Design review of a minibinder against a bacterial DinB family protein

The target is a bacterial DinB family protein, or possibly one domain of it: MASYHLEGLTTQECLWRPAAEGLHVRQTSDGNWHADWPAHEGYSLGPSSIAWLTWHMGFWWSMVLDHTLDAGTLTRESLLWPGTADGVRAQAAKLHGRWSALLEGLDDSELQATERTRWPFKDRPFGDVVAWANVELTKSAAEIGYARFLHAGSLTDADPG

The starting binder has 63 residues: SYDREFEEMLEEMIADLRAFAERVKPHMNSGGSYARYFRAMYDDLMEDIEFLELLLRRARRER

Modelled complex:
Amino acid sequence: MASYHLEGLTTQECLWRPAAEGLHVRQTSDGNWHADWPAHEGYSLGPSSIAWLTWHMGFWWSMVLDHTLDAGTLTRESLLWPGTADGVRAQAAKLHGRWSALLEGLDDSELQATERTRWPFKDRPFGDVVAWANVELTKSAAEIGYARFLHAGSLTDADPG
Amino acid sequence: SYDREFEEMLEEMIADLRAFAERVKPHMNSGGSYARYFRAMYDDLMEDIEFLELLLRRARRER
Repeated sequence: MASYHLEGLTTQECLWRPAAEGLHVRQTSDGNWHADWPAHEGYSLGPSSIAWLTWHMGFWWSMVLDHTLDAGTLTRESLLWPGTADGVRAQAAKLHGRWSALLEGLDDSELQATERTRWPFKDRPFGDVVAWANVELTKSAAEIGYARFLHAGSLTDADPG
Repeated sequence: SYDREFEEMLEEMIADLRAFAERVKPHMNSGGSYARYFRAMYDDLMEDIEFLELLLRRARRER
């Protein structure tokens, strides 16, 4: 689902802002790309850029995998936007592969277990984390698809051809 | 930080999905070439909302 919306994505398209105050990414002097984080609610700011949306997908997906399978030391601040559309596709493919492998290995007792549930919440059956992640992924895919639709419309309006 | 109570996080996700679904809704009825694409997107969003509301009701009962 999410990989479908990343086909043909360009870096310039990622950095296009559909709303002047919508969530975005910014490059610091070291060349790294850092994402905005809302102090309050985000949807009052207008649509986020594809760069931010793809960063957000990488963020929650990396966090849940790290806190489930790895050391659990990743932080929101350490998770960067990859900087290019090719980097976004590569990151998504890697996260998808790790996530799929995790799901294929689960049985009913592991889905009912609460000790695996460490992020984004705790003390819930791991099946709730899986359900949450599926919703996050569907939402991310829809938001990216919509932003690409808006971008395509902006090009038609500016360059009717 | 990412630390939120489960119920509060579900409520925020539902609100976000509802707001986004409202932005999508006009496009699925437009009669243009993208209408089926947006219909599918809208249906997916509404399924997610329904599912999150079930999780929220279950979490509230257990509290």

All structures and effects described here are computed predictions, and none has been confirmed by experiment.

The first design makes Y2L and Y37L in the starting binder, which is the parent until a design improves on it. Y2 has no steady target contact, while Y37 packs against and hydrogen-bonds to target H5. The predicted effect is strongly negative, and the pair is dropped. No reliable bound pose emerges. Losing the H5 contact is a plausible cause, but the substitutions cannot be separated.

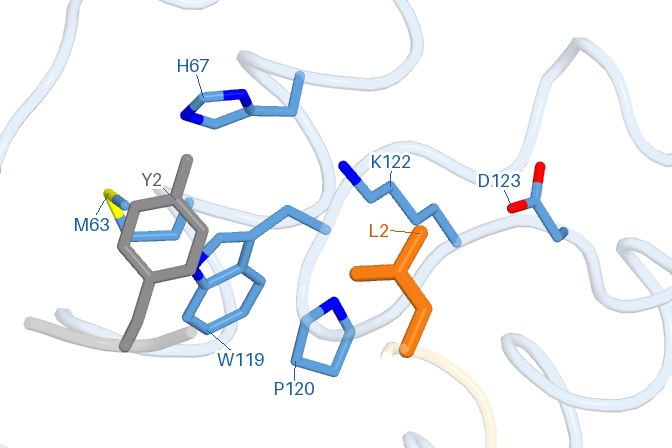
Y2L laid onto the parent's pose near target W119, P120, K122 and D123, with the old side chain gray, the new one orange and target residues blue. These views use one predicted model apiece and draw its polar contacts as dashes; a bond that most other predictions lack is treated as absent in the text.

The next design combines F6Y and R58Y. F6, on helix 1, rests against target F121, R124 and D128; R58, on helix 2, forms a salt bridge with D128 close to the like-charged R124. The modelled interaction gets weaker, and the parent stays. Y6 keeps F121 and R124, but Y58 finds no steady partner, so the lost salt bridge is a likely cost.

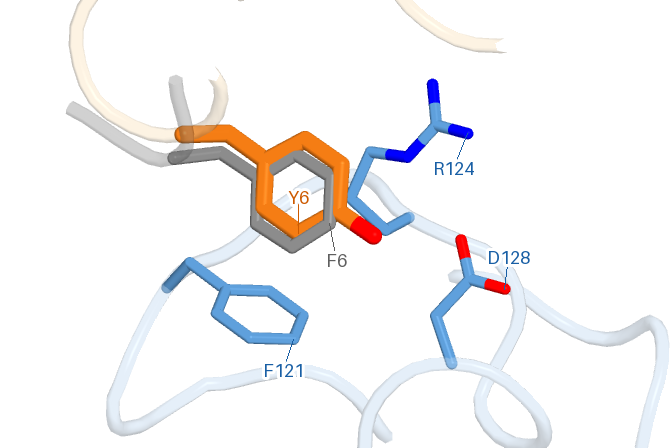
F6Y with target F121, R124 and D128.

F6I, L17M and F20K come together, all on helix 1. F6 sits at target F121, R124 and D128, L17 against K139, and F20 across A142, E143 and Y146. The set is predicted to be severely damaging and is discarded. The binder has no dependable pose, perhaps because two aromatic contacts go at once.

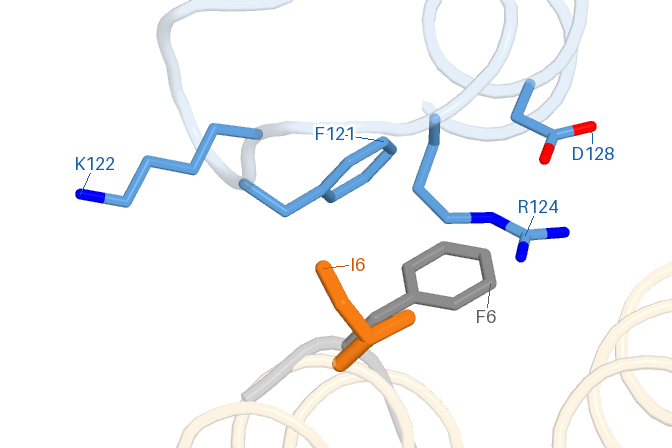
F6I laid onto the parent's pose beside target F121, K122, R124 and D128.

F6Y is then tried alone, adding a hydroxyl to the ring that touches target F121, R124 and D128. The modelled interaction gets stronger, and this design becomes the parent. Y6 packs against F121 and R124. No new contact explains the gain, though a polar tip may suit these charged surroundings. The result points to R58Y as the liability in the earlier pair.

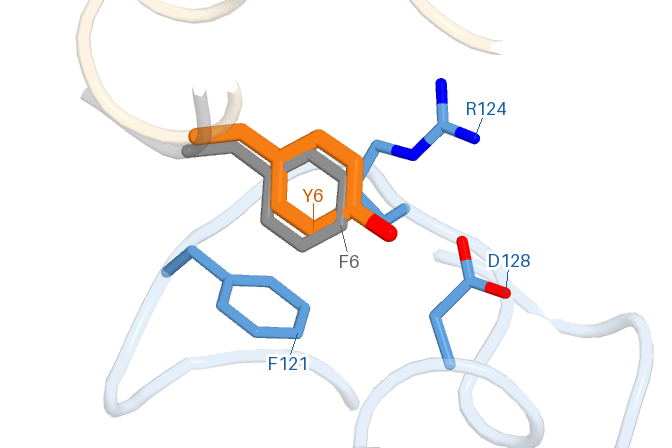
F6Y as a single substitution, with target F121, R124 and D128.

F20V shrinks the binder side chain covering target A142, E143 and Y146. Its predicted effect is large and negative, so F20 stays. Valine reaches A142 and E143 but not Y146, which binder R23 now touches, and binder M9 loses target W132. This parent appears to depend on the ring's reach.

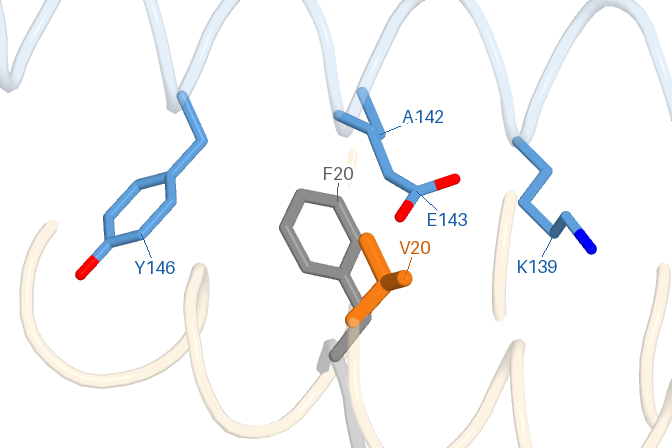
F20V with target K139, A142, E143 and Y146.

Another design brings in M9F, A15R and M41D. M9 lies against target P120, F121 and W132, A15 has no steady contact, and M41 touches A142. The combination is predicted to be advantageous, and all three carry forward. F9 and D41 keep the same partners, and R15 has none. Binder Y6 gains a hydrogen bond to D128 and D44 meets T138, while D16 loses its salt bridge to K139. A phenyl ring plausibly suits the proline and aromatics around position 9, although its share is not isolated.

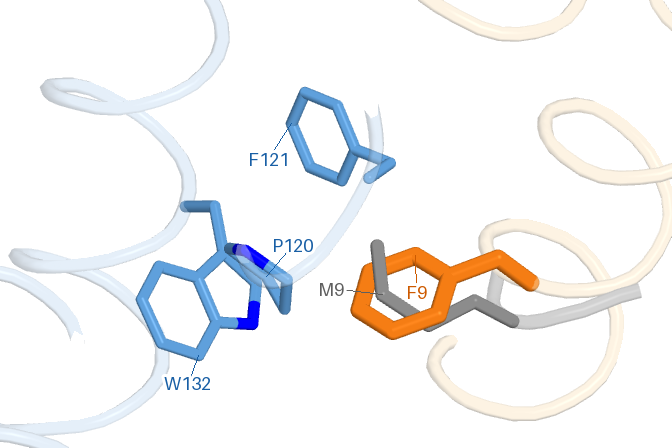
M9F with target P120, F121 and W132.

F9H places a smaller, more polar ring in the binder position facing target P120, F121 and W132. The modelled interaction weakens, and F9 is retained. Histidine touches only F121, suggesting that this patch needs a hydrophobic side chain able to span all three residues.

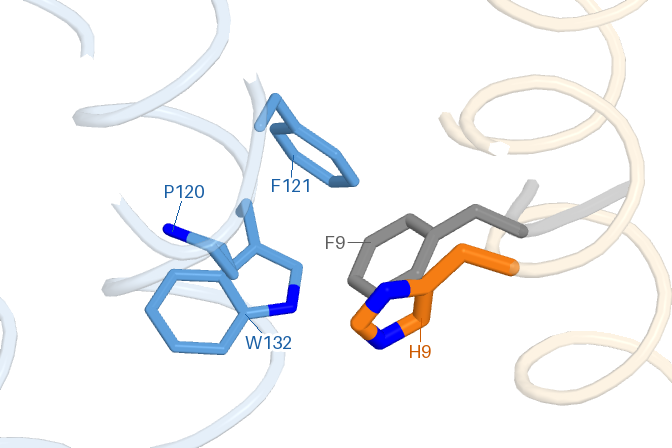
F9H with target P120, F121 and W132.

On helix 2, L52T and E62Y alter a leucine packed against target V135 and a glutamate salt-bridged to R124. The predicted effect is negative; neither is kept. T52 only grazes V135, Y62 has no steady partner, and binder Y6 loses its hydrogen bond to D128. Either the thinner packing or the missing charge pair could be responsible.

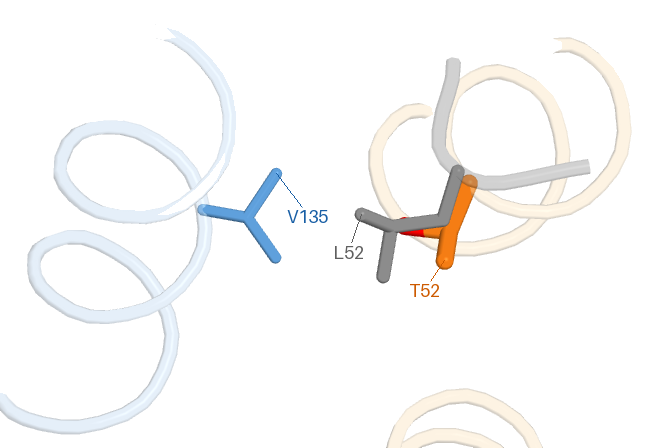
L52T with target V135.

R23Q and Y37M follow. R23 just brushes target Y146, and Y37, in this parent, leans on target Y4. Together they strengthen the modelled interaction and form the new parent. Q23 remains marginal, whereas M37 settles against target H5 and G145. Flexible methionine may fit beside that glycine better than a rigid ring or the branched leucine tried earlier, but R23Q may also contribute.

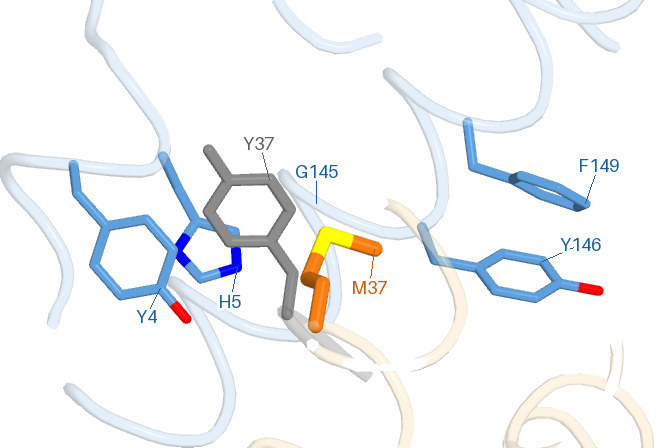
Y37M with target Y4, H5, G145, Y146 and F149.

Y2P changes a residue near the binder's N-terminus that has no steady target contact. It is predicted to be tolerated, with no real gain, so the parent stands. Proline makes no steady contact either. This tolerance hints that Y37L caused the trouble in the first design, although the parent and the residue at position 2 both differ.

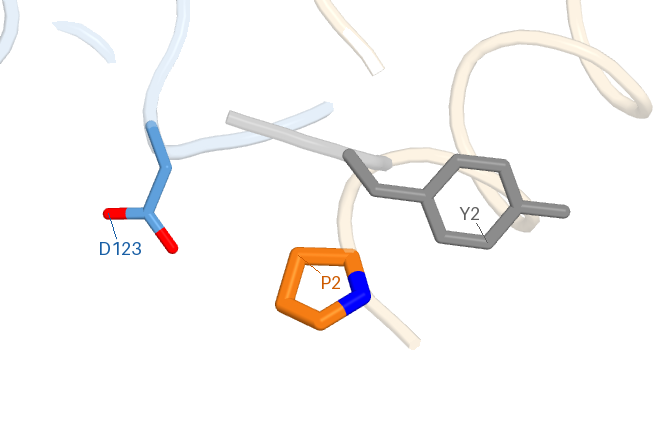
Y2P near target D123, with the old binder laid onto the new pose.

The next design carries Y6N, Q23W and E62Y. Y6 packs against target F121 and R124 and hydrogen-bonds to D128, Q23 skims Y146, and E62 pairs with R124. The modelled interaction gets much weaker, and the set is dropped. The binder shifts: N6 scarcely reaches P125 and D128, W23 and Y62 have no steady partners, F9 leaves P120 and W132, and M13 also leaves W132. Removing both the ring and the salt bridge at R124 probably loosens this end of the interface.

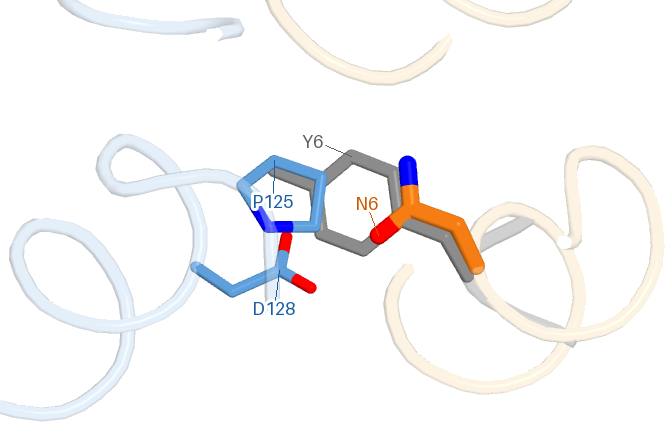
Y6N near target P125 and D128, with the old binder laid onto the new pose.

F38Y and L52Q add polar groups to helix 2, where F38 packs against target Y146 and F149, and L52 against V135. The pair is predicted to be highly damaging and is not adopted. Both new residues keep those partners, but binder M13 loses E136, H27 loses F149 and M37 loses G145. Burying a hydroxyl or an amide against hydrophobic surface may be costly; which matters more is unresolved.

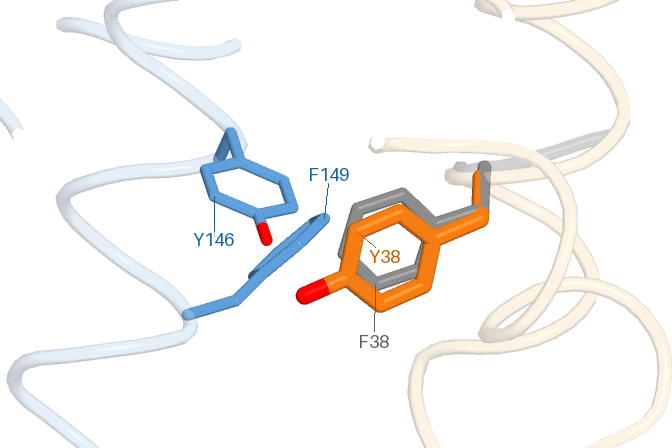
F38Y with target Y146 and F149.

Y34W and D48G come next. Y34 rests on target F149 and A152, while D48 touches V135 and hydrogen-bonds to T138. The predicted effect is positive, and both join the parent. W34 adds target R148 to the old contacts. G48 has only a glancing contact with V135, but binder L45 now packs against T138 and A142, and L55 against D128. The larger indole may cover more surface, or removing the aspartate may let helix 2 settle closer.

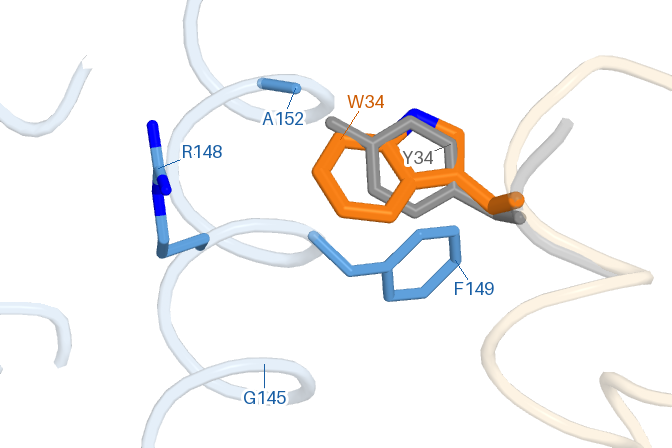
Y34W with target G145, R148, F149 and A152.

D16E and M28T change a binder aspartate that just reaches target K139 and a methionine with no steady contact. The modelled interaction is essentially unchanged, and the parent is kept. The longer E16 forms a salt bridge with K139, while T28 stays out of contact. The charge pair may be too exposed to water to add much.

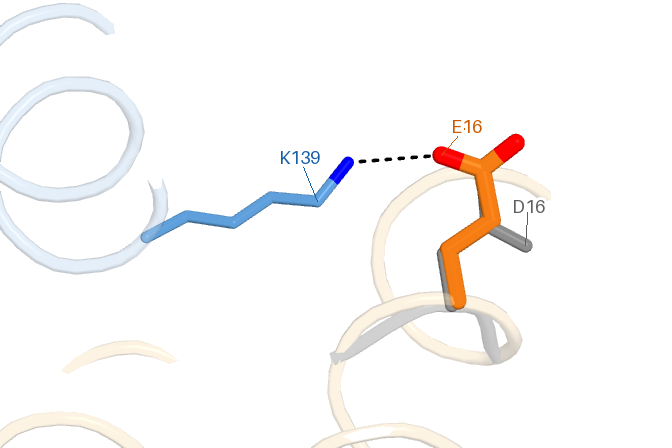
D16E with target K139.

F20V returns on the current parent, where F20 still covers target A142, E143 and Y146. This time it is predicted to be tolerated, though without a benefit that would displace F20. V20 touches K139, A142 and E143, binder Q23 packs against Y146, and D16 and F51 gain contacts with K139 and A131. The contacts do not fully explain the contrast with the earlier F20V; the substitutions accumulated since may make the ring less necessary.

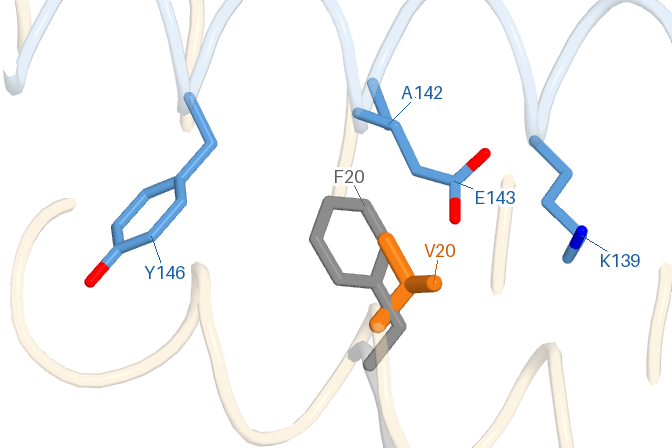
F20V in the later parent, with target K139, A142, E143 and Y146.

E12R and M13K put positive charges on helix 1. E12 has no steady partner, and M13 packs against target W132, V135 and E136. The predicted effect is neutral, so neither carries forward. R12 forms a salt bridge with target E41, while K13 only brushes W132 and E136. The new charge pair may offset the lost packing.

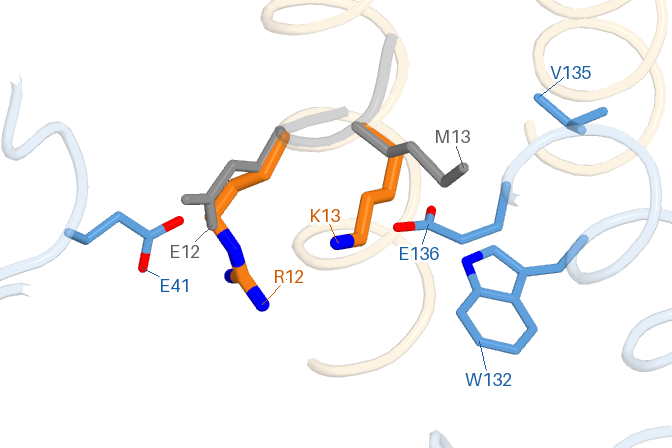
M13K and E12R with target E41, W132, V135 and E136.

M13K is also paired with D16E, replacing the binder methionine at target W132, V135 and E136 and the aspartate at the edge of K139. The modelled interaction holds about level, leaving the parent in place. K13 forms a salt bridge with E136, and E16 with K139. Charge pairing again seems able to stand in for methionine's packing without surpassing it.

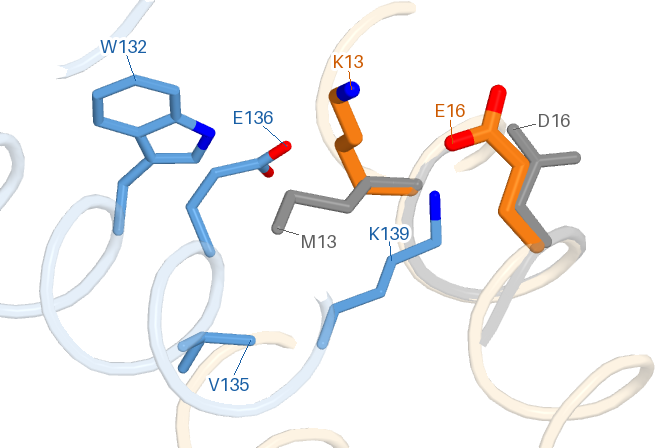
M13K and D16E with target W132, V135, E136 and K139.

F20H, L55P and E62V are tried together. F20 spans target A142, E143 and Y146, L55 touches D128, and E62 pairs with R124. The predicted effect is negative, and the design is set aside. H20 packs against and hydrogen-bonds to E143 alone, P55 still meets D128, and V62 has no steady partner. Binder F9 loses P120 and H27 loses Y146. Since this parent tolerates F20V, proline straining helix 2 or the lost salt bridge may matter more than losing the phenyl ring.

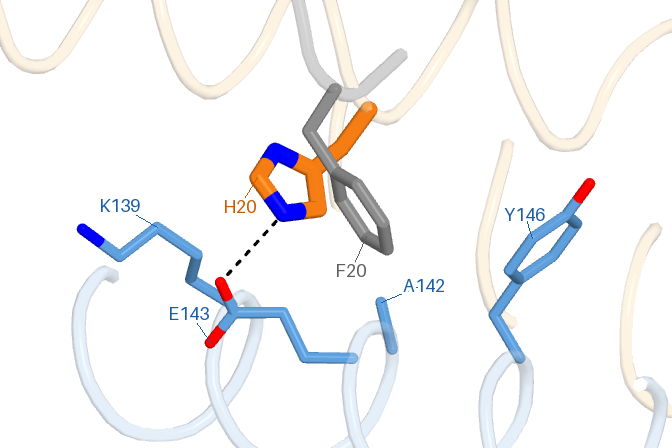
F20H with target K139, A142, E143 and Y146.

The best design carries F6Y, M9F, A15R, R23Q, Y34W, Y37M, M41D and D48G. Its modelled interaction is much stronger than that of the starting binder, and its interface is predicted with confidence. Its sequence is: SYDREYEEFLEEMIRDLRAFAEQVKPHMNSGGSWARMFRADYDDLMEGIEFLELLLRRARRER

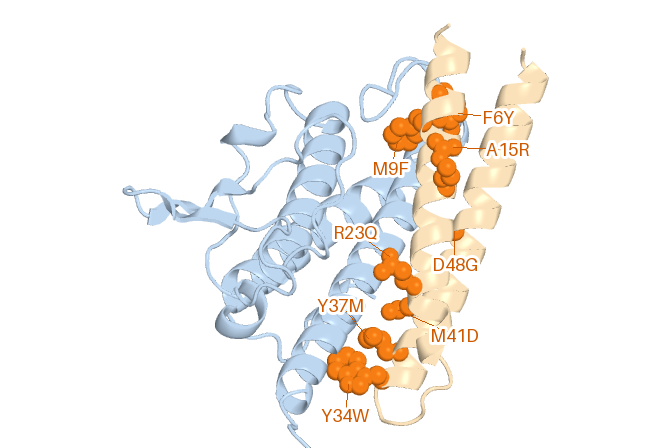
The final complex, with the target pale blue, the binder pale orange and side chains that differ from the start as orange spheres.

The predictions favor hydrophobic packing along the target's surface from W132 to F149, with aromatic side chains at both ends. At one end, binder position 6 does best as tyrosine against target F121, R124 and D128, and position 9 as phenylalanine against P120, F121 and W132. Nearby, the favored designs keep R58 and E62 paired with target D128 and R124. At the other end, binder W34, F38 and H27 gather around target F149, with M37 against H5 and G145 and D41 hydrogen-bonded to H5. In between, binder L17, L45 and L52 cover target V135, T138, K139 and A142. Position 20 is safest as phenylalanine, since valine is tolerated in only one of two parents. Position 13 accepts methionine or, with a companion substitution, lysine, and extra salt bridges around it bring no net predicted gain.

The clearest things to avoid, by these predictions, are histidine at binder position 9 and tyrosine in place of R58. Designs also fare poorly with a non-aromatic residue at 6, leucine at 37, added polarity at 38 or 52, proline at 55 or the loss of E62, although each of those warnings rests on substitutions made in combination.